# Fitting a minibinder to a GNAT acetyltransferase

How can a small protein satisfy a surface that mixes exposed backbone, nonpolar patches and charged side chains? Covering nonpolar groups is generally favorable, but polar groups that lose their water need new partners. This is the problem posed by our target, a GNAT superfamily N-acetyltransferase from Micromonosporaceae.

Target sequence: MPITVRRLTTADLDVARTLRLTALKDAPTAFLSTYEGTVTRTDEEWRSWIEAVTVFAAFVDGKPAGMVGAVRDELEADVTELISMWVAPEARGARLAQRLTDAVVEHARSVGDRAVHLEVVWGNDAAEAAYLRYGFAHIPARKAGQRDRSMWLGL

Starting binder, 63 residues: MTKEEIKRELRRLLDENGIKADDEQVDRLVERVRERYGKNGKDVTEDDVDAFFERIKYTIDSS

Modelled complex:
């Protein structure tokens, strides 16, 4: 089945909004944002989101099936933050998550960043395993027992 | 504002925007606000906290 991955822009706002809301409803424990807090966004707020976050979507046979975001922290030089990764359950496989991660990595390289960083929520073993297989490594937590885990990929 | 006042305002903003953050994450945000707006003995204002939050509210997430 053909798989494509591309960046979404304000021209794709309906697709991006639907993907984000579907992800939040499907996997509420994987994200800090909630469906209930996000579903009330105005059109202006959705536009602000897609302008602030570089969003990539994966399509399987032309149907949206996954997403990921990339941002740069203004306070951390040269690092891309990978956020909001989601793959639809019916499209589960290392290939979609891998392809979406590839898009973030290529984006990070294109802007001259030296690494990609992400935080995975405690107990999300499937995501952690997928990032480890991709080549991310944990960095030691500053304080044990916290809810998020930092993972790092040197470029 | 005191650290406690900044923390209270950030919790309010996070709640209004439906963002779940634990105490460690909020403490990190407090320190970022103080570092950006509280340099050289300058008091952090509520407007500073609100402006900071507006800049980062869409970028707070995990994977």
């Amino acid at each position: 089945m053909p798989i494509t991955v591309r960046r979404l822009t304000t021209a794709d706002l309906d697709v991006a909004r639907t993907l984000r809301l579907t992800a939040l409803k499907d996997a509420p424990t994987a994200f800090l944002s909630t469906y209930e807090g996000t579903v009330t966004r105005t059109d202006e707020e959705w536009r602000s989101w897609i302008e602030a976050v570089t969003v990539f979507a994966a399509f399987v046979d032309g149907k949206p099936a996954g997403m990921v975001g990339a941002v740069r922290d203004e306070l951390e030089a040269d690092v891309t933050e990978l956020i909001s990764m989601w793959v639809a359950p019916e499209a589960r496989g290392a290939r979609l998550a891998q392809r979406l991660t590839d898009a973030v990595v290529e984006h990070a390289r294109s802007v001259g960043d030296r690494a990609v960083h992400l935080e995975v929520v405690w107990g999300n073993d499937a995501a952690e395993a997928a990032y480890l297989r991709y080549g991310f490594a944990h960095i030691p937590a500053r304080k044990a027992g916290q809810r998020d885990r930092s993972m790092w990929l040197g470029l | 504002m005191t650290k406690e006042e900044i923390k209270r305002e950030l919790r309010r903003l996070l709640d209004e925007n439906g963002i779940k953050a634990d105490d460690e994450q909020v403490d990190r945000l407090v320190e970022r606000v103080r570092e950006r707006y509280g340099k050289n003995g300058k008091d952090v204002t509520e407007d500073d906290v609100d402006a900071f939050f507006e800049r980062i509210k869409y970028t707070i997430d995990s994977s």

Nothing here is measured in the laboratory: all structures and binding effects are computational predictions.

At the start, binder loop residues G18 and K20 pair their backbones with target T34 and L32. Binder helices 2 and 3 bring arginines to target D73 and E74, while the binder's tail, positions 60 to 63, runs past target S84 and E119.

Each candidate is built from and compared with the template, the best design so far. Mutations always refer to the binder.

## 1. Positions 20, 25, 55 and 62

The mutations are K to A at position 20, Q to R at 25, R to Q at 55 and S to A at 62. Computed binding stays about level, and the template is kept.

Binder R25 gains salt bridges with target E74, E119 and D148, and binder A62 meets target L32. However, positions 20 and 62 lose their side-chain hydrogen bonds, and position 55 loses its salt bridge to target E74. Gains and losses may cancel.

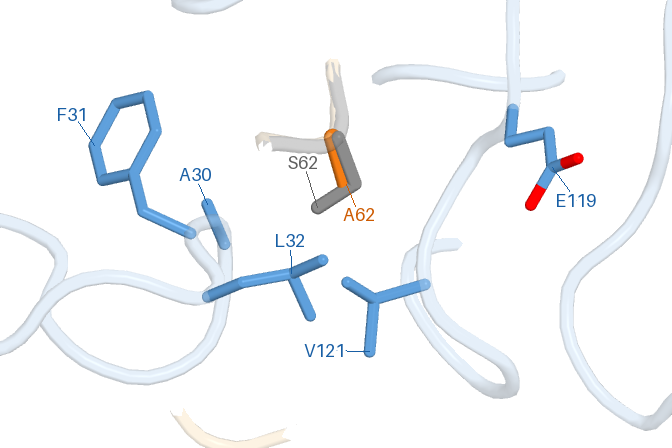
S to A at position 62, with the old side chain gray, the new one orange, and target residues including A30 and L32 blue. Dashes in these pictures mark polar contacts in a single prediction; the text follows the consensus of the predictions, so the two can differ.

## 2. Positions 24, 32, 55 and 63

With E to M at position 24, R to Q at 32, R to Y at 55 and S to Q at 63, computed binding goes down.

The binder cannot be placed reliably, so only the old contacts offer clues. The arginines that paired with target D73 and E74 are gone, and glutamine may be too long for the space beside target Y131.

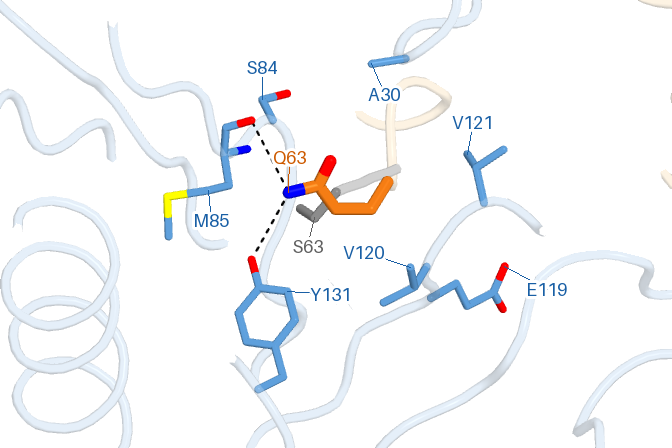
S to Q at position 63, near target S84, E119 and Y131.

## 3. Positions 19, 32, 35 and 62

This candidate combines I to F at position 19, R to I at 32, E to K at 35 and S to V at 62. Computed binding goes up, and it becomes the template.

Binder F19 reaches target S33 as well as L32. Position 32 gives up its salt bridge to target D73 and lies against target E74 and L75, while binder K35 also reaches that leucine. Binder V62 loses serine's hydrogen bond to target A30 but nestles among target F31, L32, E119 and V121. Better nonpolar packing plausibly helps, though no single mutation can be credited.

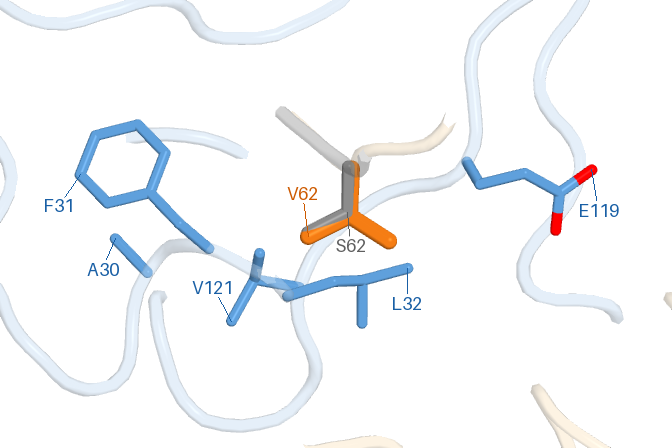
S to V at position 62, among target F31, L32, E119 and V121.

## 4. Positions 18, 19 and 58

Changing G to H at position 18, F to W at 19 and Y to V at 58 sends computed binding sharply down.

No dependable complex emerges. In the template, binder Y58 rests against target R41, S48 and W49, a span that valine probably cannot cover. Replacing glycine could also disturb backbone pairing with target T34.

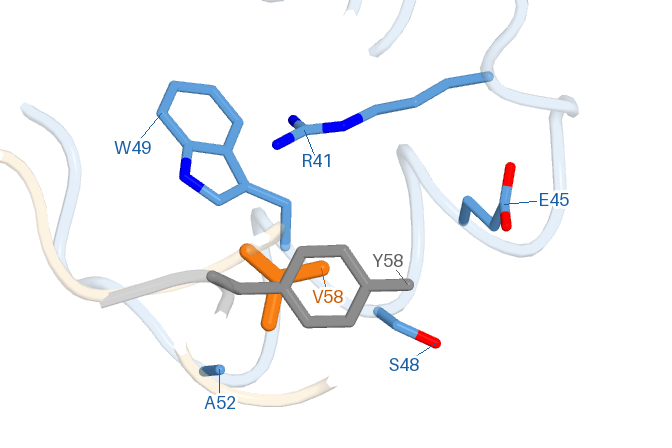
Y to V at position 58, beside target R41, S48 and W49.

## 5. Positions 35, 36, 56 and 60

Here the mutations are K to E at position 35, R to N at 36, I to M at 56 and I to D at 60. Computed binding goes far down.

The new arrangement is uncertain. Asparagine cannot keep the salt bridge from binder R36 to target E74, which binder I56 also touched. Aspartate at 60 puts a charge where isoleucine met target L32, probably a poor exchange.

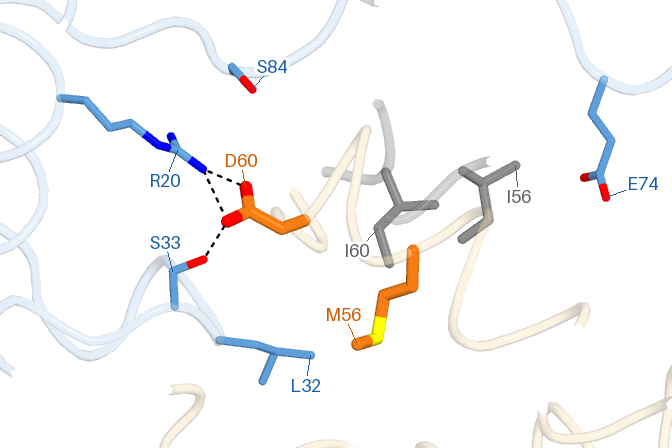
I to D at position 60 and I to M at 56, with target L32, E74 and S84.

## 6. Positions 25, 32 and 35

After Q to R at position 25, I to L at 32 and K to R at 35, computed binding goes down.

Binder R25 gains a salt bridge to target E119, but binder R28 loses its packing there and its salt bridge to target E81, suggesting that the arginines compete. Target E74 loses its contact with position 32 and its salt bridge with binder R36, and binder R35 only grazes target L75.

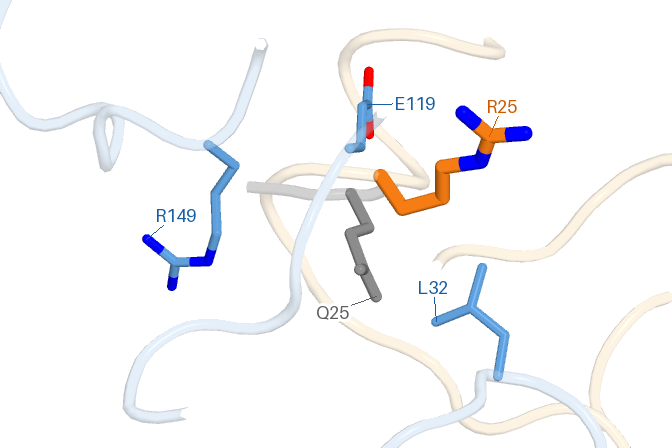
Q to R at position 25, near target L32, E119 and R149.

## 7. Positions 19, 55 and 58

The candidate carries F to I at position 19, R to M at 55 and Y to H at 58. Computed binding goes down steeply.

There is no trustworthy model of the complex. Isoleucine at 19 was accommodated at the start, so suspicion falls more on the lost salt bridge to target E74 and the smaller ring facing target W49.

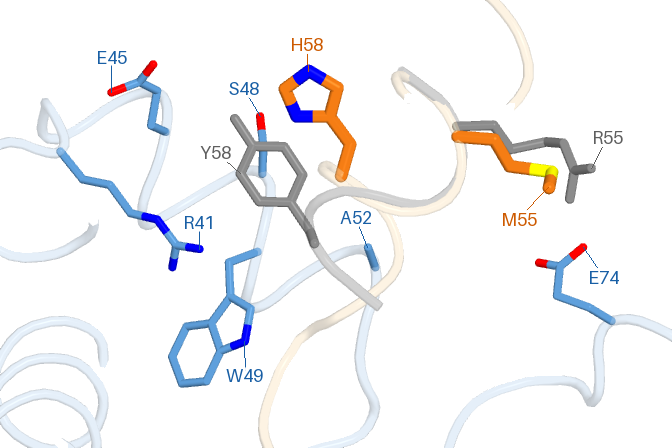
Y to H at position 58 and R to M at 55, overlaid on the template's pose near target W49 and E74.

## 8. Position 48

A lone mutation, D to I at position 48, takes computed binding up and is carried forward.

Neither residue at this helix 3 position makes lasting contact with the target. Elsewhere, binder S63 gains a backbone hydrogen bond with target V121, while binder R28 loses its salt bridge to target E81. The contacts do not clearly explain the gain, which may arise within the binder's own fold.

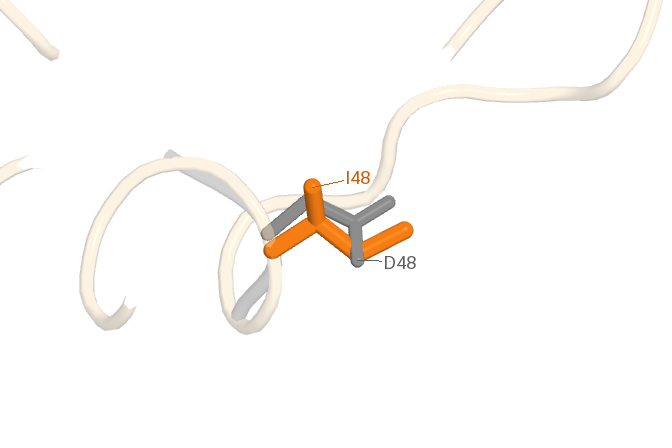
D to I at position 48, with no target residue close enough to show.

## 9. Positions 24, 34 and 59

Next come E to D at position 24, R to M at 34 and T to I at 59. Computed binding goes down.

The shorter acid at 24 pairs with target K143 but gives up target W122 and R149, and the tail loses its backbone bond to target V121. These losses may outweigh the contact that binder I59 adds with target V53. Position 34 has no persistent target contact in either form.

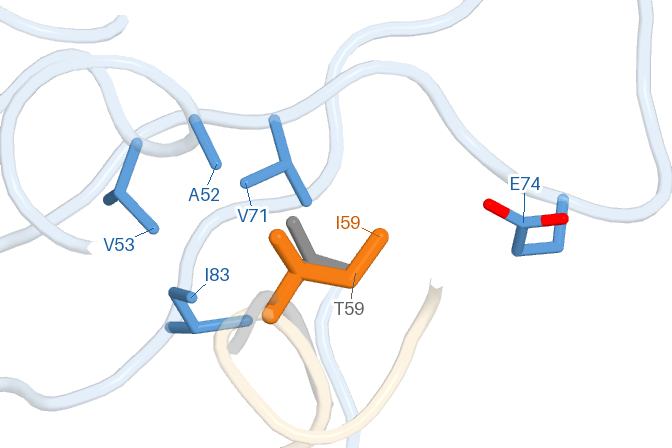
T to I at position 59, beside target A52, V53 and V71.

## 10. Positions 22, 28 and 61

With D to Q at position 22, R to Q at 28 and D to N at 61, computed binding goes down by a wide margin.

The binder's placement is unresolved. Each mutation neutralizes a salt-bridging residue, the respective partners being target R149, E119 and R20. Amides can still form hydrogen bonds, but that may not make up for the missing charges.

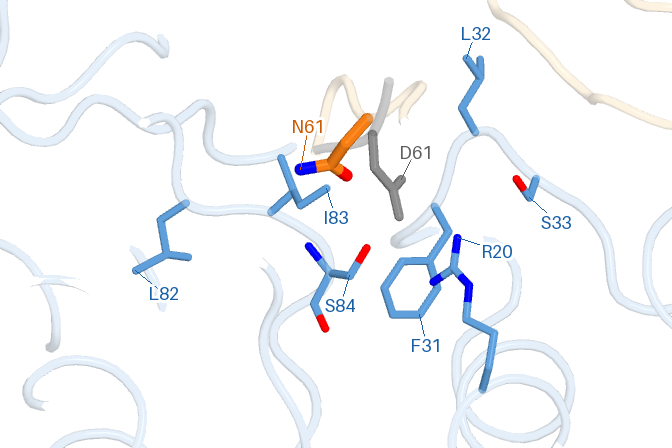
D to N at position 61, near target R20, F31 and S84.

## 11. Positions 18, 24, 58 and 63

Combining G to S at position 18, E to R at 24, Y to H at 58 and S to E at 63 drives computed binding far down.

The prediction is too uncertain to supply new contacts. Arginine at 24 could repel target R149, glutamate's former partner, while glutamate at 63 may crowd target Y131. The tyrosine against target W49 is also missing again.

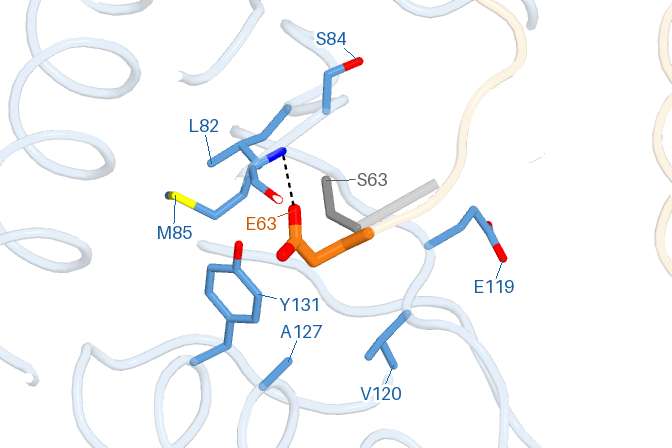
S to E at position 63, with target S84, E119 and Y131.

## 12. Positions 19, 28 and 58

The mutations are F to L at position 19, R to K at 28 and Y to R at 58. Computed binding goes down heavily.

No convincing bound structure results. Arginine at 58 would bring positive charge toward target R41, and the ring against target L32 and S33 is gone. Lysine keeps the charge at 28 but may not reproduce arginine's fit against target E119.

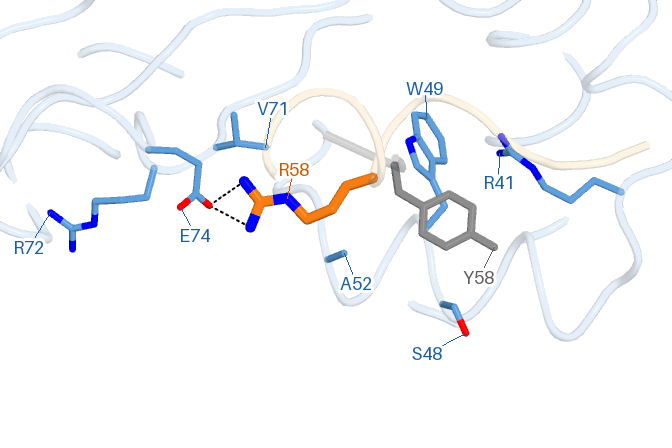
Y to R at position 58, facing target R41, S48 and W49.

## 13. Positions 28, 31 and 63

This candidate has R to A at position 28, E to I at 31 and S to T at 63, and computed binding goes sharply down.

Its orientation on the target is unclear. Helix 2 loses the charges that paired with target E119 and R142, and threonine's branch might hinder the tail's backbone pairing.

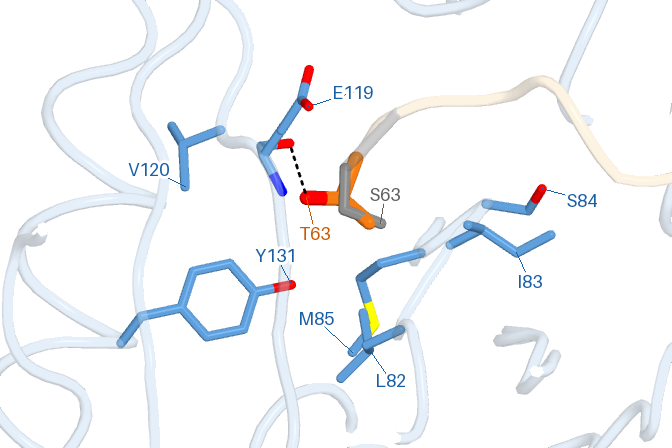
S to T at position 63, near target L82, E119 and Y131.

## 14. Position 60

On its own, I to P at position 60 brings computed binding far down.

The isoleucine only brushed target L32, so lost packing seems an insufficient cause. Proline restricts the backbone and lacks an amide hydrogen, which may misdirect the tail that follows. There is no reliable structure to confirm this.

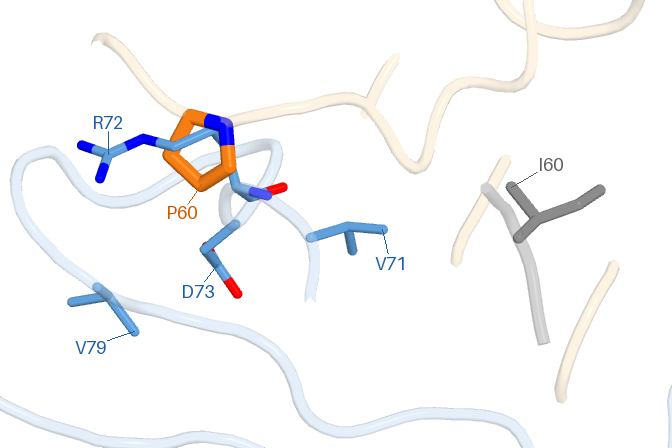
I to P at position 60, overlaid on the template's pose near target V71, R72 and D73.

## 15. Positions 20, 22 and 63

With K to V at position 20, D to S at 22 and S to A at 63, computed binding goes up. This candidate becomes the template.

Binder V20 preserves the contacts with target L32 and T34. Binder A63 gives up hydrogen bonds to target L82, S84 and V121, but fits against target L118 and Y131 and keeps its backbone bond to target E119. Positions 22 and 24 both release target R149, and binder E24 now meets target Q146 and R147. Either the tail's packing or this rearrangement could be responsible.

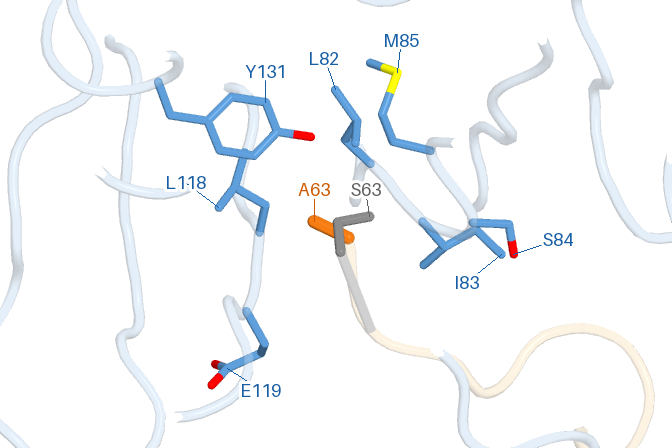
S to A at position 63, beside target L118, E119 and Y131.

## 16. Positions 31, 35 and 52

After E to A at position 31, K to R at 35 and F to K at 52, computed binding goes down steeply.

The complex is poorly defined. Alanine cannot keep the salt bridge to target R142. Binder F52 had only marginal contact with target E74, so lysine there may instead unsettle the binder's own packing.

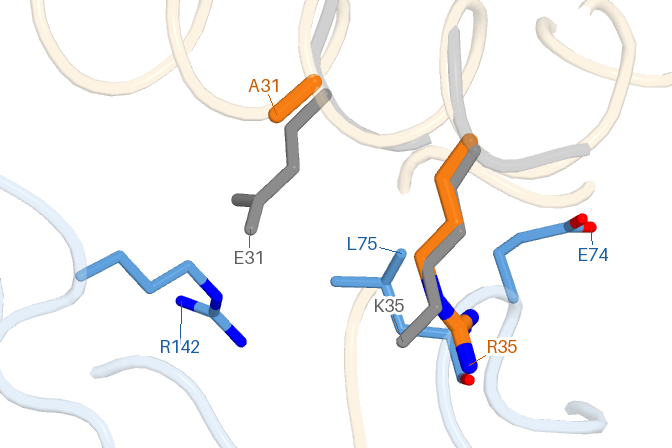
K to R at position 35 and E to A at 31, overlaid on the template's pose with target E74, L75 and R142.

## 17. Positions 19, 28, 61 and 62

Here the mutations are F to L at position 19, R to K at 28, D to I at 61 and V to I at 62. Computed binding goes far down.

New contacts cannot be assigned with confidence. Isoleucine at 61 can replace neither aspartate's salt bridge to target R20 nor its side-chain hydrogen bonds. Lysine at 28 may also struggle to span target D73, E81 and E119 as arginine does.

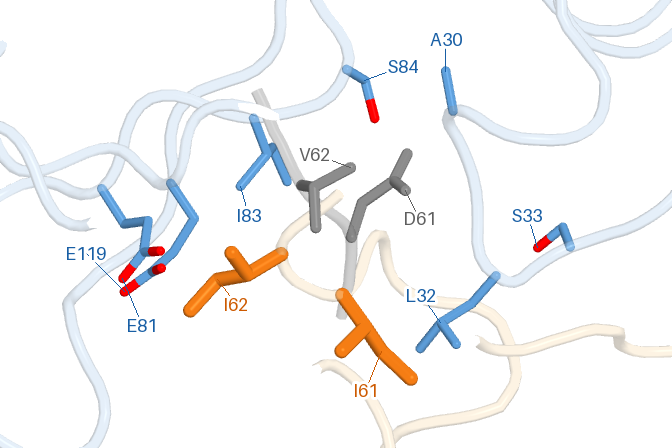
D to I at position 61 and V to I at 62, near target L32, S84 and E119.

## What this target wants from a binder

Candidate 15 is the best design, with computed binding far above the start. It carries the mutations of candidates 3, 8 and 15.

Final sequence: MTKEEIKRELRRLLDENGFVASDEQVDRLVEIVRKRYGKNGKDVTEDIVDAFFERIKYTIDVA

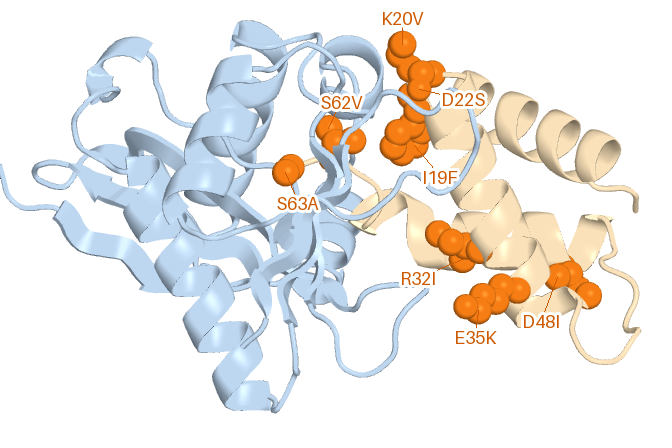
The final complex, with the target pale blue, the binder pale orange and side chains that differ from the start as orange spheres.

The predictions favor backbone pairing from binder positions 18 and 20 to target T34 and L32, and from positions 62 and 63 to target S84 and E119. Preferred side chains here are glycine at 18, phenylalanine at 19, valine at 20 and 62, and a small alanine at 63.

They also favor matched charges: binder D61 with target R20, binder R28 among target D73, E81 and E119, binder E31 with target R142, and binder R36 and R55 with target E74. Packing comes from binder Y58 against target W49, binder I32 and K35 against target L75, and binder E24 along target Q146 to D148. Away from the interface, isoleucine is preferred to aspartate at 48.

The predictions argue against proline at 60, larger residues at 63, replacing binder Y58, and removing the charges at 28 or 61. Only isoleucine at 48 and proline at 60 are tested alone, so the other preferences remain inferences from grouped mutations.